# Interface substitutions in a nanobody against a bacterial cold-shock domain

The starting design was a 126-residue nanobody (VHH), modelled with all three CDR loops against a bacterial CSD (cold-shock domain)-containing protein. All structures and effects on binding described here were computed predictions, not laboratory measurements.

Target sequence: MQKGIIKKIDYIKGFGFILTEDEDEVFFNFRDVHPKFKNKVFKEGETVGFDLKREMKGDRAINLRQV

Starting design: QVQLVESGGGLVQPGGSLRLSCVASGFTSSSDSGAVYGWFRQAPGKEREGLSRINYRGGDTTSYSDSVKGRFTISRDNAKNTVYLQMNSLKPEDTAVYYCARYVPDYTGGQRKDYWGQGTQVTVSS

Modelled complex:
């Protein structure tokens, strides 16, 4: 599990980007939010936890969660 | 104008080594966060194959396809805006055009935009 800060979130299109401690940015889709937190409204500037899914076109955050 | 330029290809005997370079230019520093470089190849009559990737930033950020793992090594020199592919133990089946790609975050589309070089030919033949 890693932590990061939500840098960008688009509530209409259902995606966001997280700035990691390593100055990387990882993509997430609202479908990748941890089921326990599916009703939480995440906000820009919020610290969140997540797991990485490594993809050829870049890392993706999954199991996004409140911390 | 964004541009990726591959170099270092050529003719090599089986078992030999080559080092490919990909120089990126025209990208703003704001696009570096979340950026990913990839190496791909395409042999005649085959689909383009992903080989390796490295994040522009971050820690342990490399991955490799099974076909090249253990033989190829991706690395980066961010000060030179360059990514490398060290290719060892080359085989005739590694013969292909090798492409560098850079993926950058797209805050409007919610994925990454991709940019590609023109490719460099690698031929492995006795």
């Amino acid at each position: 599990m890693q932590k990061g800060i939500i840098k960008k979130i688009d509530y209409i299109k259902g995606f966001g980007f997280i700035l990691t401690e390593d100055e990387d940015e990882v993509f997430f889709n609202f479908r990748d939010v941890h089921p326990k937190f599916k009703n939480k409204v995440f906000k820009e500037g919020e610290t969140v936890g997540f797991d990485l899914k490594r993809e050829m076109k870049g890392d993706r955050a999954i199991n996004l969660r409140q911390v | 104008q964004v541009q990726l330029v591959e170099s270092g290809g050529g003719l090599v005997q089986p078992g030999g080594s080559l080092r490919l370079s990909c120089v990126a230019s025209g990208f703003t520093s704001s696009s570096d966060s979340g950026a990913v470089y990839g190496w791909f190849r395409q042999a005649p009559g085959k689909e383009r194959e992903g080989l390796s990737r490295i994040n522009y930033r971050g820690g342990d950020t490399t991955s490799y396809s099974d076909s090249v793992k253990g033989r190829f090594t991706i690395s980066r020199d961010n000060a030179k805006n360059t990514v490398y592919l060290q290719m060892n133990s080359l085989k005739p089946e590694d013969t292909a055009v090798y492409y560098c790609a850079r993926y950058v975050p797209d805050y409007t589309g919610g994925q990454r935009k991709d940019y590609w070089g023109q490719g460099t030919q690698v031929t492995v033949s006795s």

Residues were numbered sequentially along each chain, without an antibody numbering scheme. CDR1 and CDR2 lay along the target's acidic stretch, Asp22 to Glu25, and CDR2 also reached target Arg54 and Asp59. CDR3 crossed an aromatic patch formed by target Phe15, Phe17 and Phe27, while framework Phe40 rested on target Met56. Each mutant was compared with its parent sequence, the best design up to that point.

## CDR3 at the aromatic patch

When Gly110Val and Arg112Asn were introduced, the predicted verdict for binding was severe impairment. In the parent sequence, Gly110 had grazed the target's aromatic patch, and Arg112 had hydrogen-bonded to the backbone of target Glu25 and Asp59 while lying against Gly58. The mutant could not be placed reliably. Valine may have crowded the patch, and asparagine probably lacked the reach of arginine.

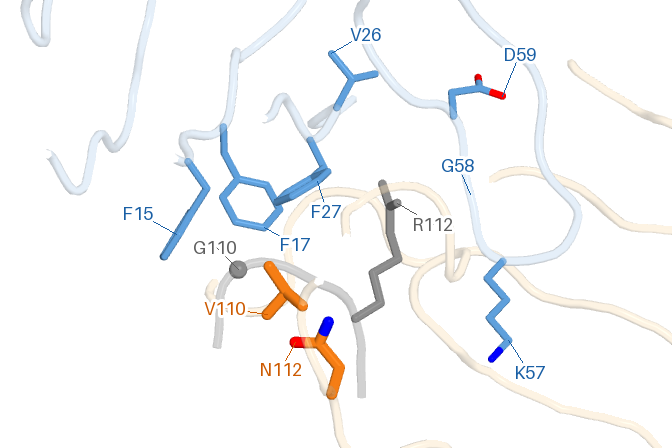
Arg112Asn and Gly110Val overlaid on the parent pose near target Phe15, Phe17, Phe27 and Asp59, with old side chains gray, new ones orange and target residues blue. In every panel, a dashed line is a polar contact in that particular model; the text goes by what most predictions agree on, which may be fewer bonds.

With Tyr107Lys and Gly110Leu installed, the nanobody was predicted to be a far inferior binder. Binder Tyr107 had hydrogen-bonded to target Lys7 and Glu25 and rested against Lys8, Phe17 and Glu25. No dependable binding mode emerged. Lysine would replace that ring with a positive charge near target lysines, and leucine would add bulk at the aromatic patch, so either could have been responsible.

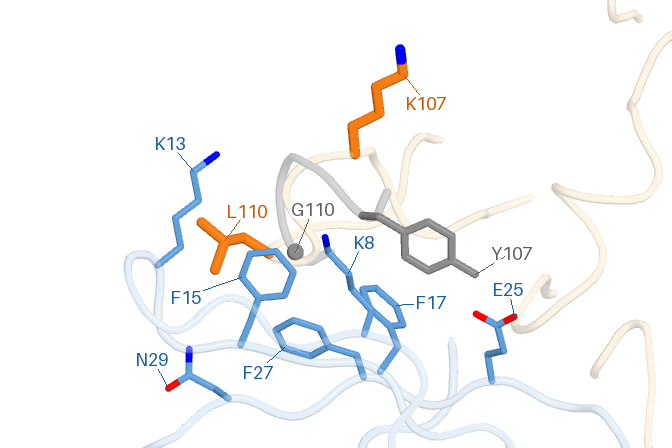
Tyr107Lys and Gly110Leu overlaid on the parent pose near target Lys8, Phe15, Phe17, Glu25 and Phe27.

## CDR1 and CDR2 at the charged surface

For Ser33His with Arg53Tyr, the computed binding verdict was strongly unfavorable. Binder Ser33 had hydrogen-bonded to target Glu25 and the Glu23 backbone. Binder Arg53, although close to the like-charged target Arg54, had formed a salt bridge with Asp59 and a hydrogen bond to the Glu55 backbone. The mutant's position was uncertain. Tyrosine could not supply that salt bridge, but its effect was not separated from that of the histidine.

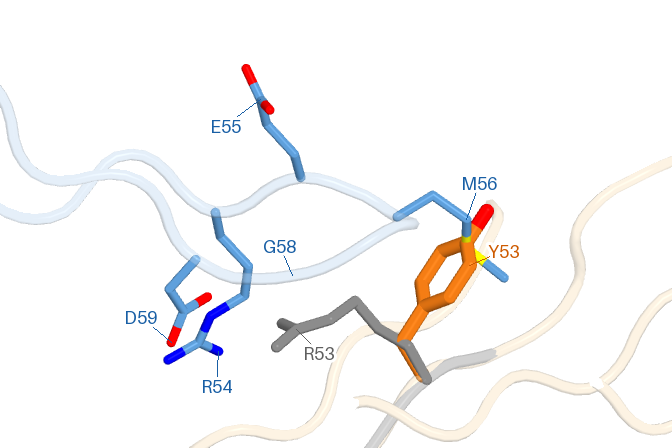
Arg53Tyr overlaid on the parent pose near target Arg54, Glu55, Met56 and Asp59.

When Thr62Trp was introduced alone, the modelled result was severe impairment of binding. Binder Thr62 had hydrogen-bonded to target Arg54 through its backbone, a bond that tryptophan could in principle retain. The absence of a credible complex therefore suggested that the large indole fitted poorly or displaced the backbone.

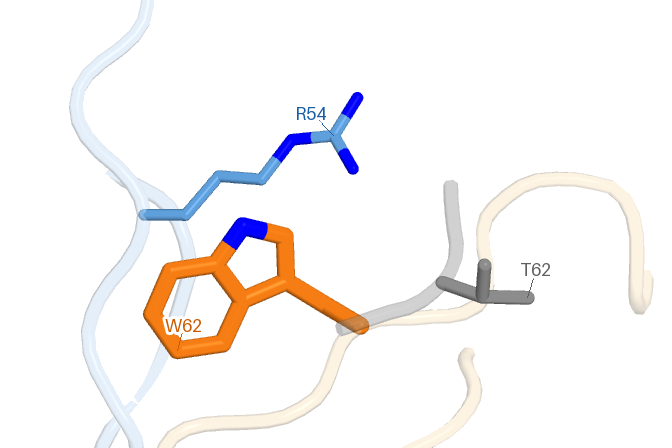
Thr62Trp beside target Arg54.

With Arg57Tyr installed, the design was expected to bind far less well. Binder Arg57 had formed a salt bridge with target Glu23, and the mutant found no well-defined placement. A flexible, positive side chain probably suited this acidic stretch better than a neutral ring.

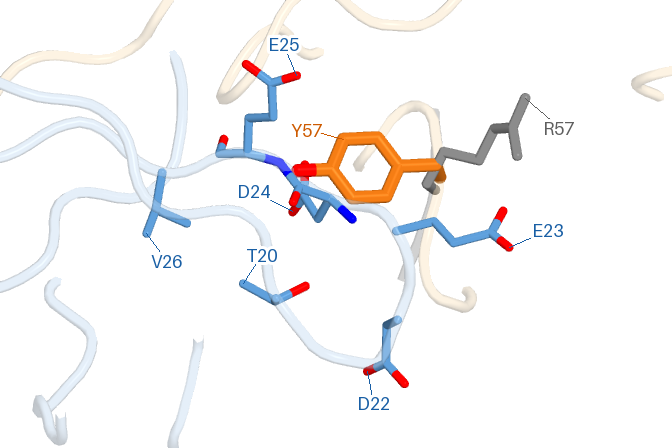
Arg57Tyr overlaid on the parent pose near target Asp22, Glu23, Asp24 and Glu25.

## CDR3 between target Lys57 and Phe15

For Tyr103Asp with Gln111Val, the predicted verdict was strongly unfavorable. Binder Tyr103 had leaned on target Lys57, and binder Gln111 had brushed target Phe17 and Phe27. The new contacts could not be assigned. Although aspartate might pair with a lysine, it lacks a broad face to cover the lysine's aliphatic stem. The branched valine may also have contributed.

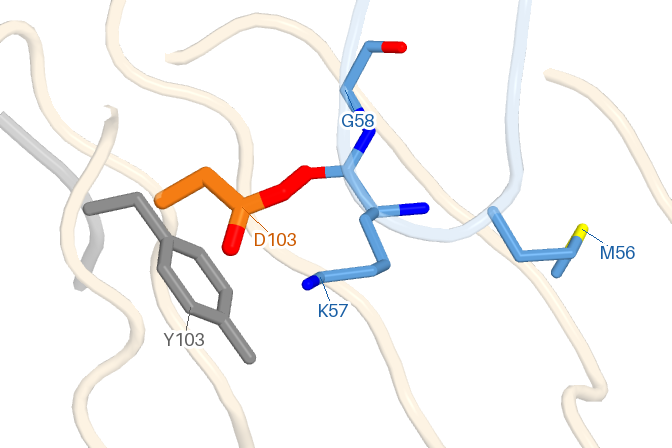
Tyr103Asp beside target Met56, Lys57 and Gly58.

When Asp60Asn and Gly109Asp were introduced, the computed verdict for binding was impairment. Binder Asp60 had lightly touched target Arg54, whereas Asn60 kept no consistent contact. Binder residue 109 remained marginally in contact with target Phe15. Elsewhere, binder Ser33 lost its hydrogen bond to the target Glu23 backbone, and binder Arg112 gained one to the target Lys57 backbone. These small shifts did not clearly explain the decline.

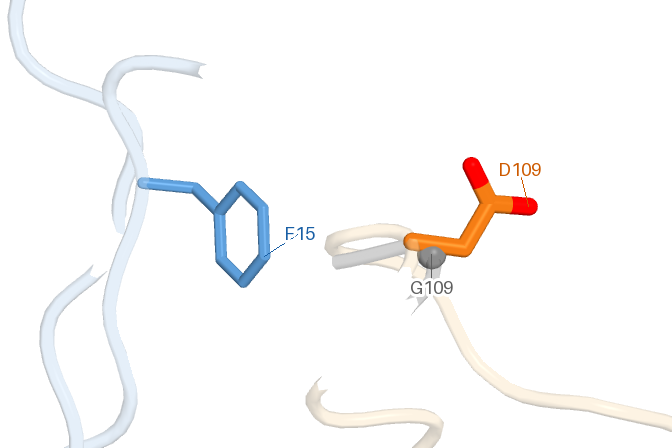
Gly109Asp beside target Phe15.

With Gly110Val installed alone, the nanobody was predicted to be a far inferior binder. The glycine's light contact with target Phe15, Phe17 and Phe27 gave way to an unreliable complex. This substitution was thus damaging even without Arg112Asn. Together with the Gly110Leu mutant, it suggested that the position lacked room for a bulky side chain or needed glycine's backbone freedom.

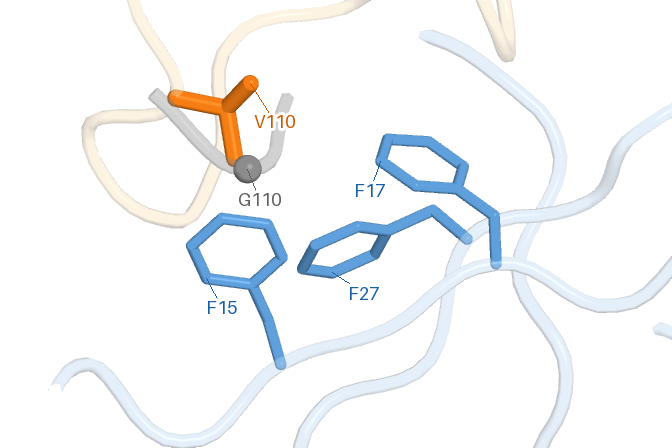
Gly110Val beside target Phe15, Phe17 and Phe27.

## The loops around the acidic stretch

For Gly34Pro with Asn55Glu, the modelled binding verdict was strongly unfavorable. The backbone of binder Gly34 had hydrogen-bonded to target Asp24, and binder Asn55 to target Asp24 and Asp59. No trustworthy arrangement was obtained. Both substitutions were plausible causes, since proline has no backbone NH to donate and glutamate would bring negative charge close to the aspartates.

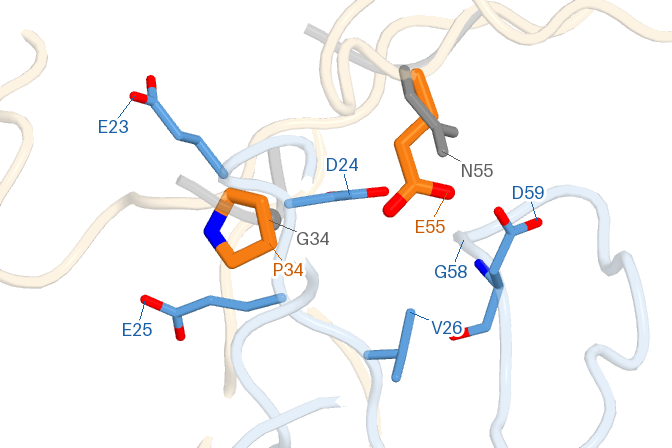
Asn55Glu and Gly34Pro overlaid on the parent pose near target Asp24, Glu25 and Asp59.

When Gly59Leu was introduced, binding was predicted to be greatly impaired. Binder Gly59 had only skimmed target Asp22, yet the mutant had no settled orientation. So slight a contact did not explain the loss, although the shape of CDR2 may have depended on glycine here.

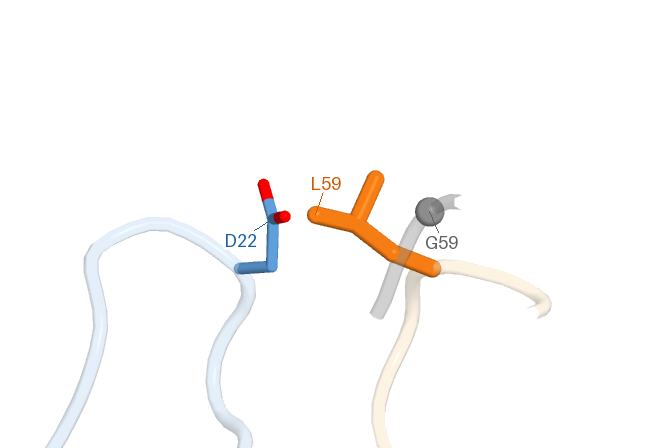
Gly59Leu overlaid on the parent pose near target Asp22.

With Gly58Lys and Gln111Leu installed, the design was computed to be a much poorer binder. Binder Gly58 had grazed target Asp22, and binder Gln111 the target's Phe17 and Phe27. Lysine near an acid and leucine near aromatic rings looked complementary, but the mutant could not be positioned with confidence, and the cause remained unresolved.

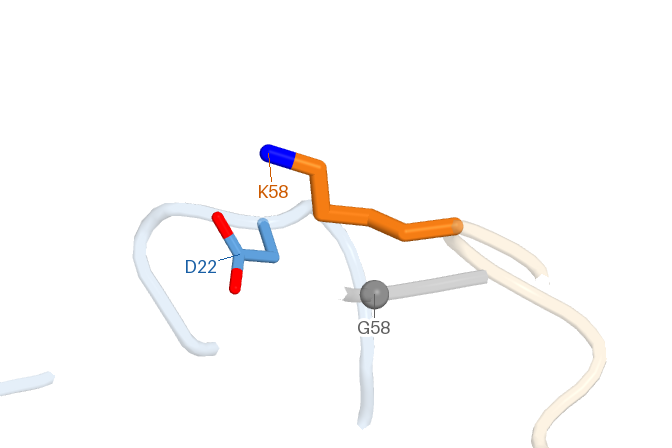
Gly58Lys overlaid on the parent pose near target Asp22.

For Ser33Asn with Asp106Glu, the predicted verdict was unfavorable. Binder Ser33 had hydrogen-bonded to target Glu25 and the Glu23 backbone, while binder Asp106 had scarcely met target Phe17. The mutant's contacts were too uncertain to describe. Both substitutions kept the general polarity but lengthened the side chain, which may have upset the local geometry.

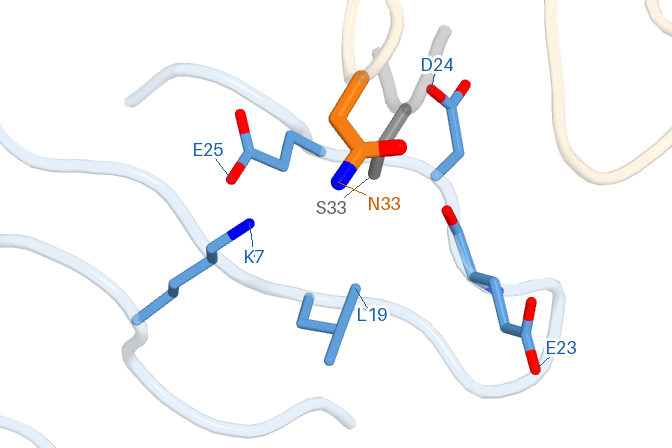
Ser33Asn beside target Lys7, Glu23, Asp24 and Glu25.

When Gly58Ser and Tyr103Phe were introduced, the predicted verdict for binding was a large improvement. Where glycine had only grazed target Asp22, binder Ser58 hydrogen-bonded to target Asp24 through both backbone and side chain. Binder Phe103 lay against target Lys57 as tyrosine had, so that contact did not need the hydroxyl.

Elsewhere, binder Asp60 gained a salt bridge with target Arg54, and binder Asn55 settled against target Asp24. Binder Ser33 gained a hydrogen bond to target Lys7 but lost its Glu23 backbone bond and its packing against Glu25, and binder Val36 drew away from target Lys57. The serine's new bonds offered a plausible explanation, although neither substitution was tested alone. Both were carried forward in the new parent sequence.

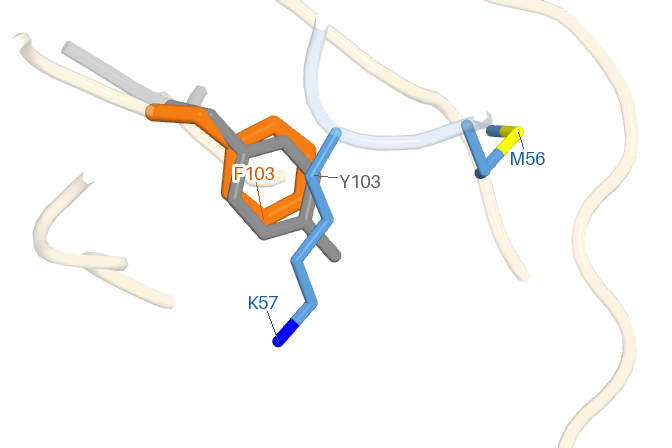
Tyr103Phe beside target Met56 and Lys57.

## Around target Phe27, Lys57 and the neighboring acids

With Arg57His and Arg112Glu installed, the nanobody was expected to be a far inferior binder. In this parent sequence, Arg57 had rested on target Glu23 and Arg112 had hydrogen-bonded to the target Glu25 backbone. No convincing complex was modelled. Removing both arginines and adding a carboxylate probably made the binder a poorer match for the acidic surface.

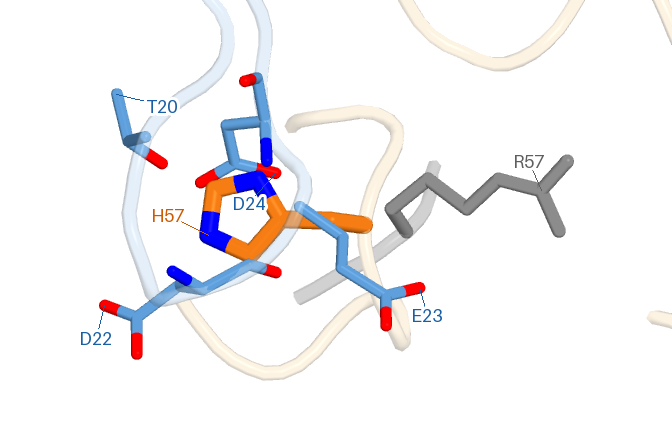
Arg57His overlaid on the parent pose near target Asp22, Glu23 and Asp24.

For Gln111Gly with Arg112Trp, the computed binding verdict was favorable. Binder Gln111 had packed against target Phe27, whereas Gly111 only brushed Phe17 and Phe27. Binder Trp112 gave up the arginine's bond to the target Glu25 backbone but lay against Phe17, Phe27, Lys57 and Gly58. Binder Pro105 and Tyr107 also closed onto target Glu25. Covering the aromatic patch with an indole may have outweighed the lost bond, perhaps with glycine making room. The pair was carried forward.

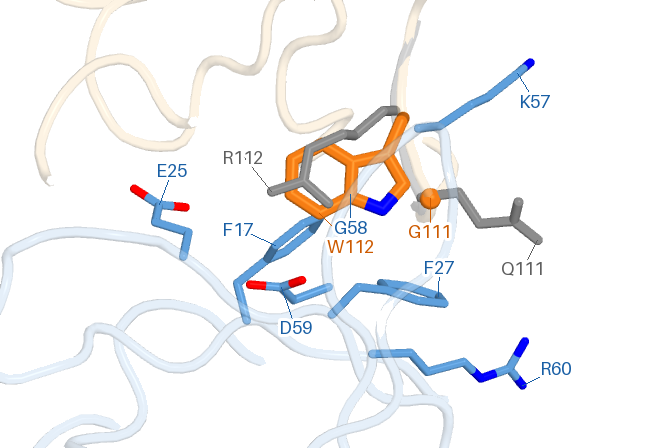
Arg112Trp and Gln111Gly beside target Phe17, Glu25, Phe27, Lys57 and Gly58.

When Val36Ser was introduced, the modelled verdict for binding was improvement. Binder Val36 had made glancing contact with target Lys57 and Gly58, and serine kept only the touch on Lys57, so the benefit appeared indirect. New packing formed between binder Arg53 and target Lys57, binder Asp60 and target Arg54, and binder Trp112 and target Asp59. Binder Arg53 also no longer sat close to the positive target Arg54, although binder Tyr64 lost its contacts with target Glu55 and Met56. The smaller residue may have let its neighbors settle, and it was retained in the parent sequence.

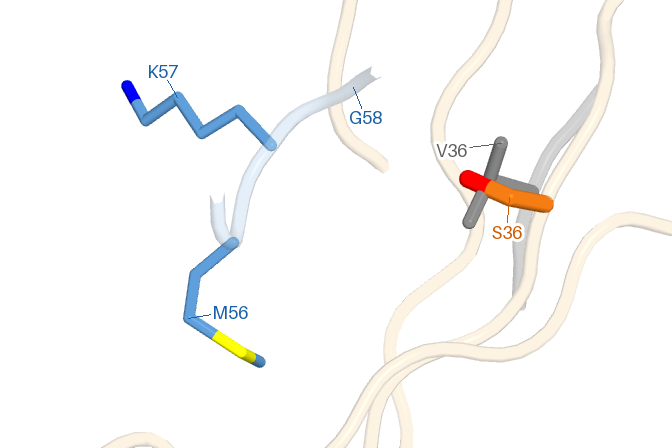
Val36Ser beside target Met56, Lys57 and Gly58.

With Ser58Asn and Gly111Val installed, the design was predicted to be a far inferior binder. Binder Asn58 stayed against target Asp22 and hydrogen-bonded to it, but lost the serine's bonds to Asp24. Binder Val111 touched target Phe17 and Phe27 as lightly as glycine had. Among other shifts, binder Arg53 left target Met56 and again approached Arg54. Losing the Asp24 anchor was a plausible cause, though valine may also have constrained CDR3.

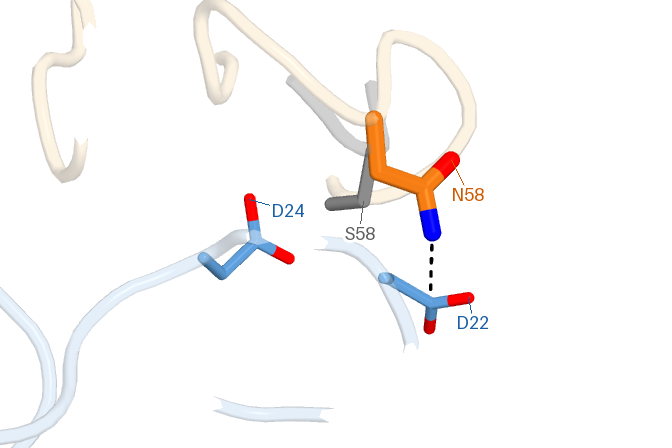
Ser58Asn beside target Asp22 and Asp24.

For Ser36Glu with Phe103Trp, the computed verdict was strongly unfavorable. Where serine had grazed target Lys57, binder Glu36 placed a negative charge near target Asp59, which lost its hydrogen bond to binder Asn55. Binder Trp103 covered target Gly58 as well as Lys57, while binder Arg53 lost its packing against both and neared target Arg54. Repulsion from the glutamate, crowding by the indole, or both may have disturbed this network.

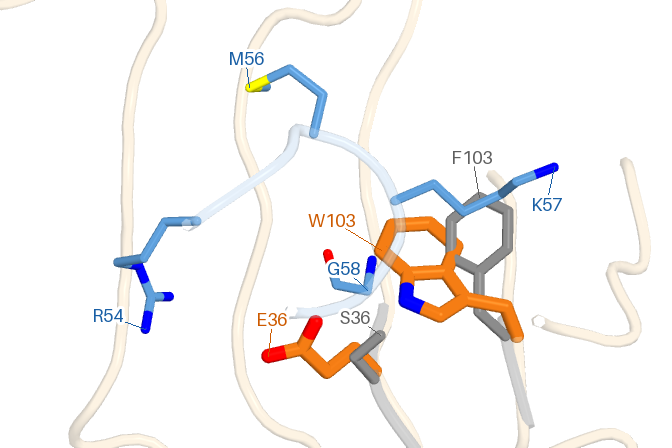
Phe103Trp and Ser36Glu beside target Arg54, Met56, Lys57 and Gly58.

## The interface as a whole

The best design of the series carried Val36Ser, Gly58Ser, Tyr103Phe, Gln111Gly and Arg112Trp. It was predicted to bind far better than the starting design, and its interface was modelled with confidence.

Final design: QVQLVESGGGLVQPGGSLRLSCVASGFTSSSDSGASYGWFRQAPGKEREGLSRINYRSGDTTSYSDSVKGRFTISRDNAKNTVYLQMNSLKPEDTAVYYCARFVPDYTGGGWKDYWGQGTQVTVSS

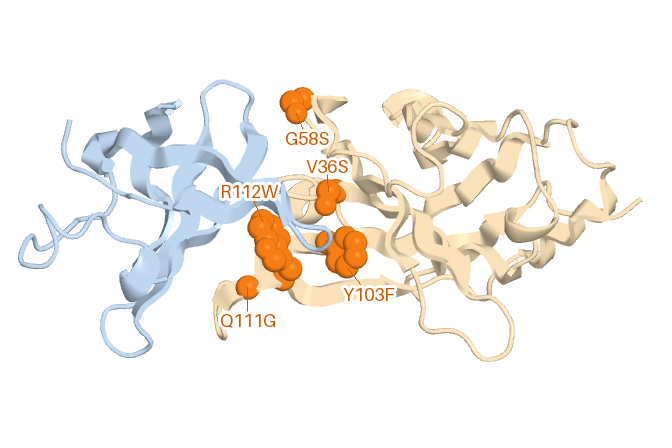
The whole final complex, with the target pale blue, the binder pale orange and the side chains that differ from the start shown as orange spheres.

Against the target's acidic residues, the predictions favored hydrogen-bond donors and positive charge: binder Ser33 at target Glu25, binder Asn55 and Ser58 at target Asp24, binder Arg57 at target Glu23, and binder Arg53 at target Asp59. Binder Asp60 supplied the complementary charge for target Arg54.

On the less polar surface they favored aromatic side chains, with binder Tyr107 across target Lys8, Phe17 and Glu25, binder Trp112 on target Phe17 and Phe27, and binder Phe103 along target Lys57. Around these anchors they favored small binder residues, namely serine at 36 and glycine at 59, 110 and, together with Trp112, at 111.

The clearest things to avoid, each predicted from a single substitution, were bulky side chains at binder positions 59, 62 and 110 and tyrosine in place of Arg57. Paired substitutions also argued, less directly, against lengthening the serines at 33 and 58 and against placing new carboxylates near target Asp24, Glu25 or Asp59.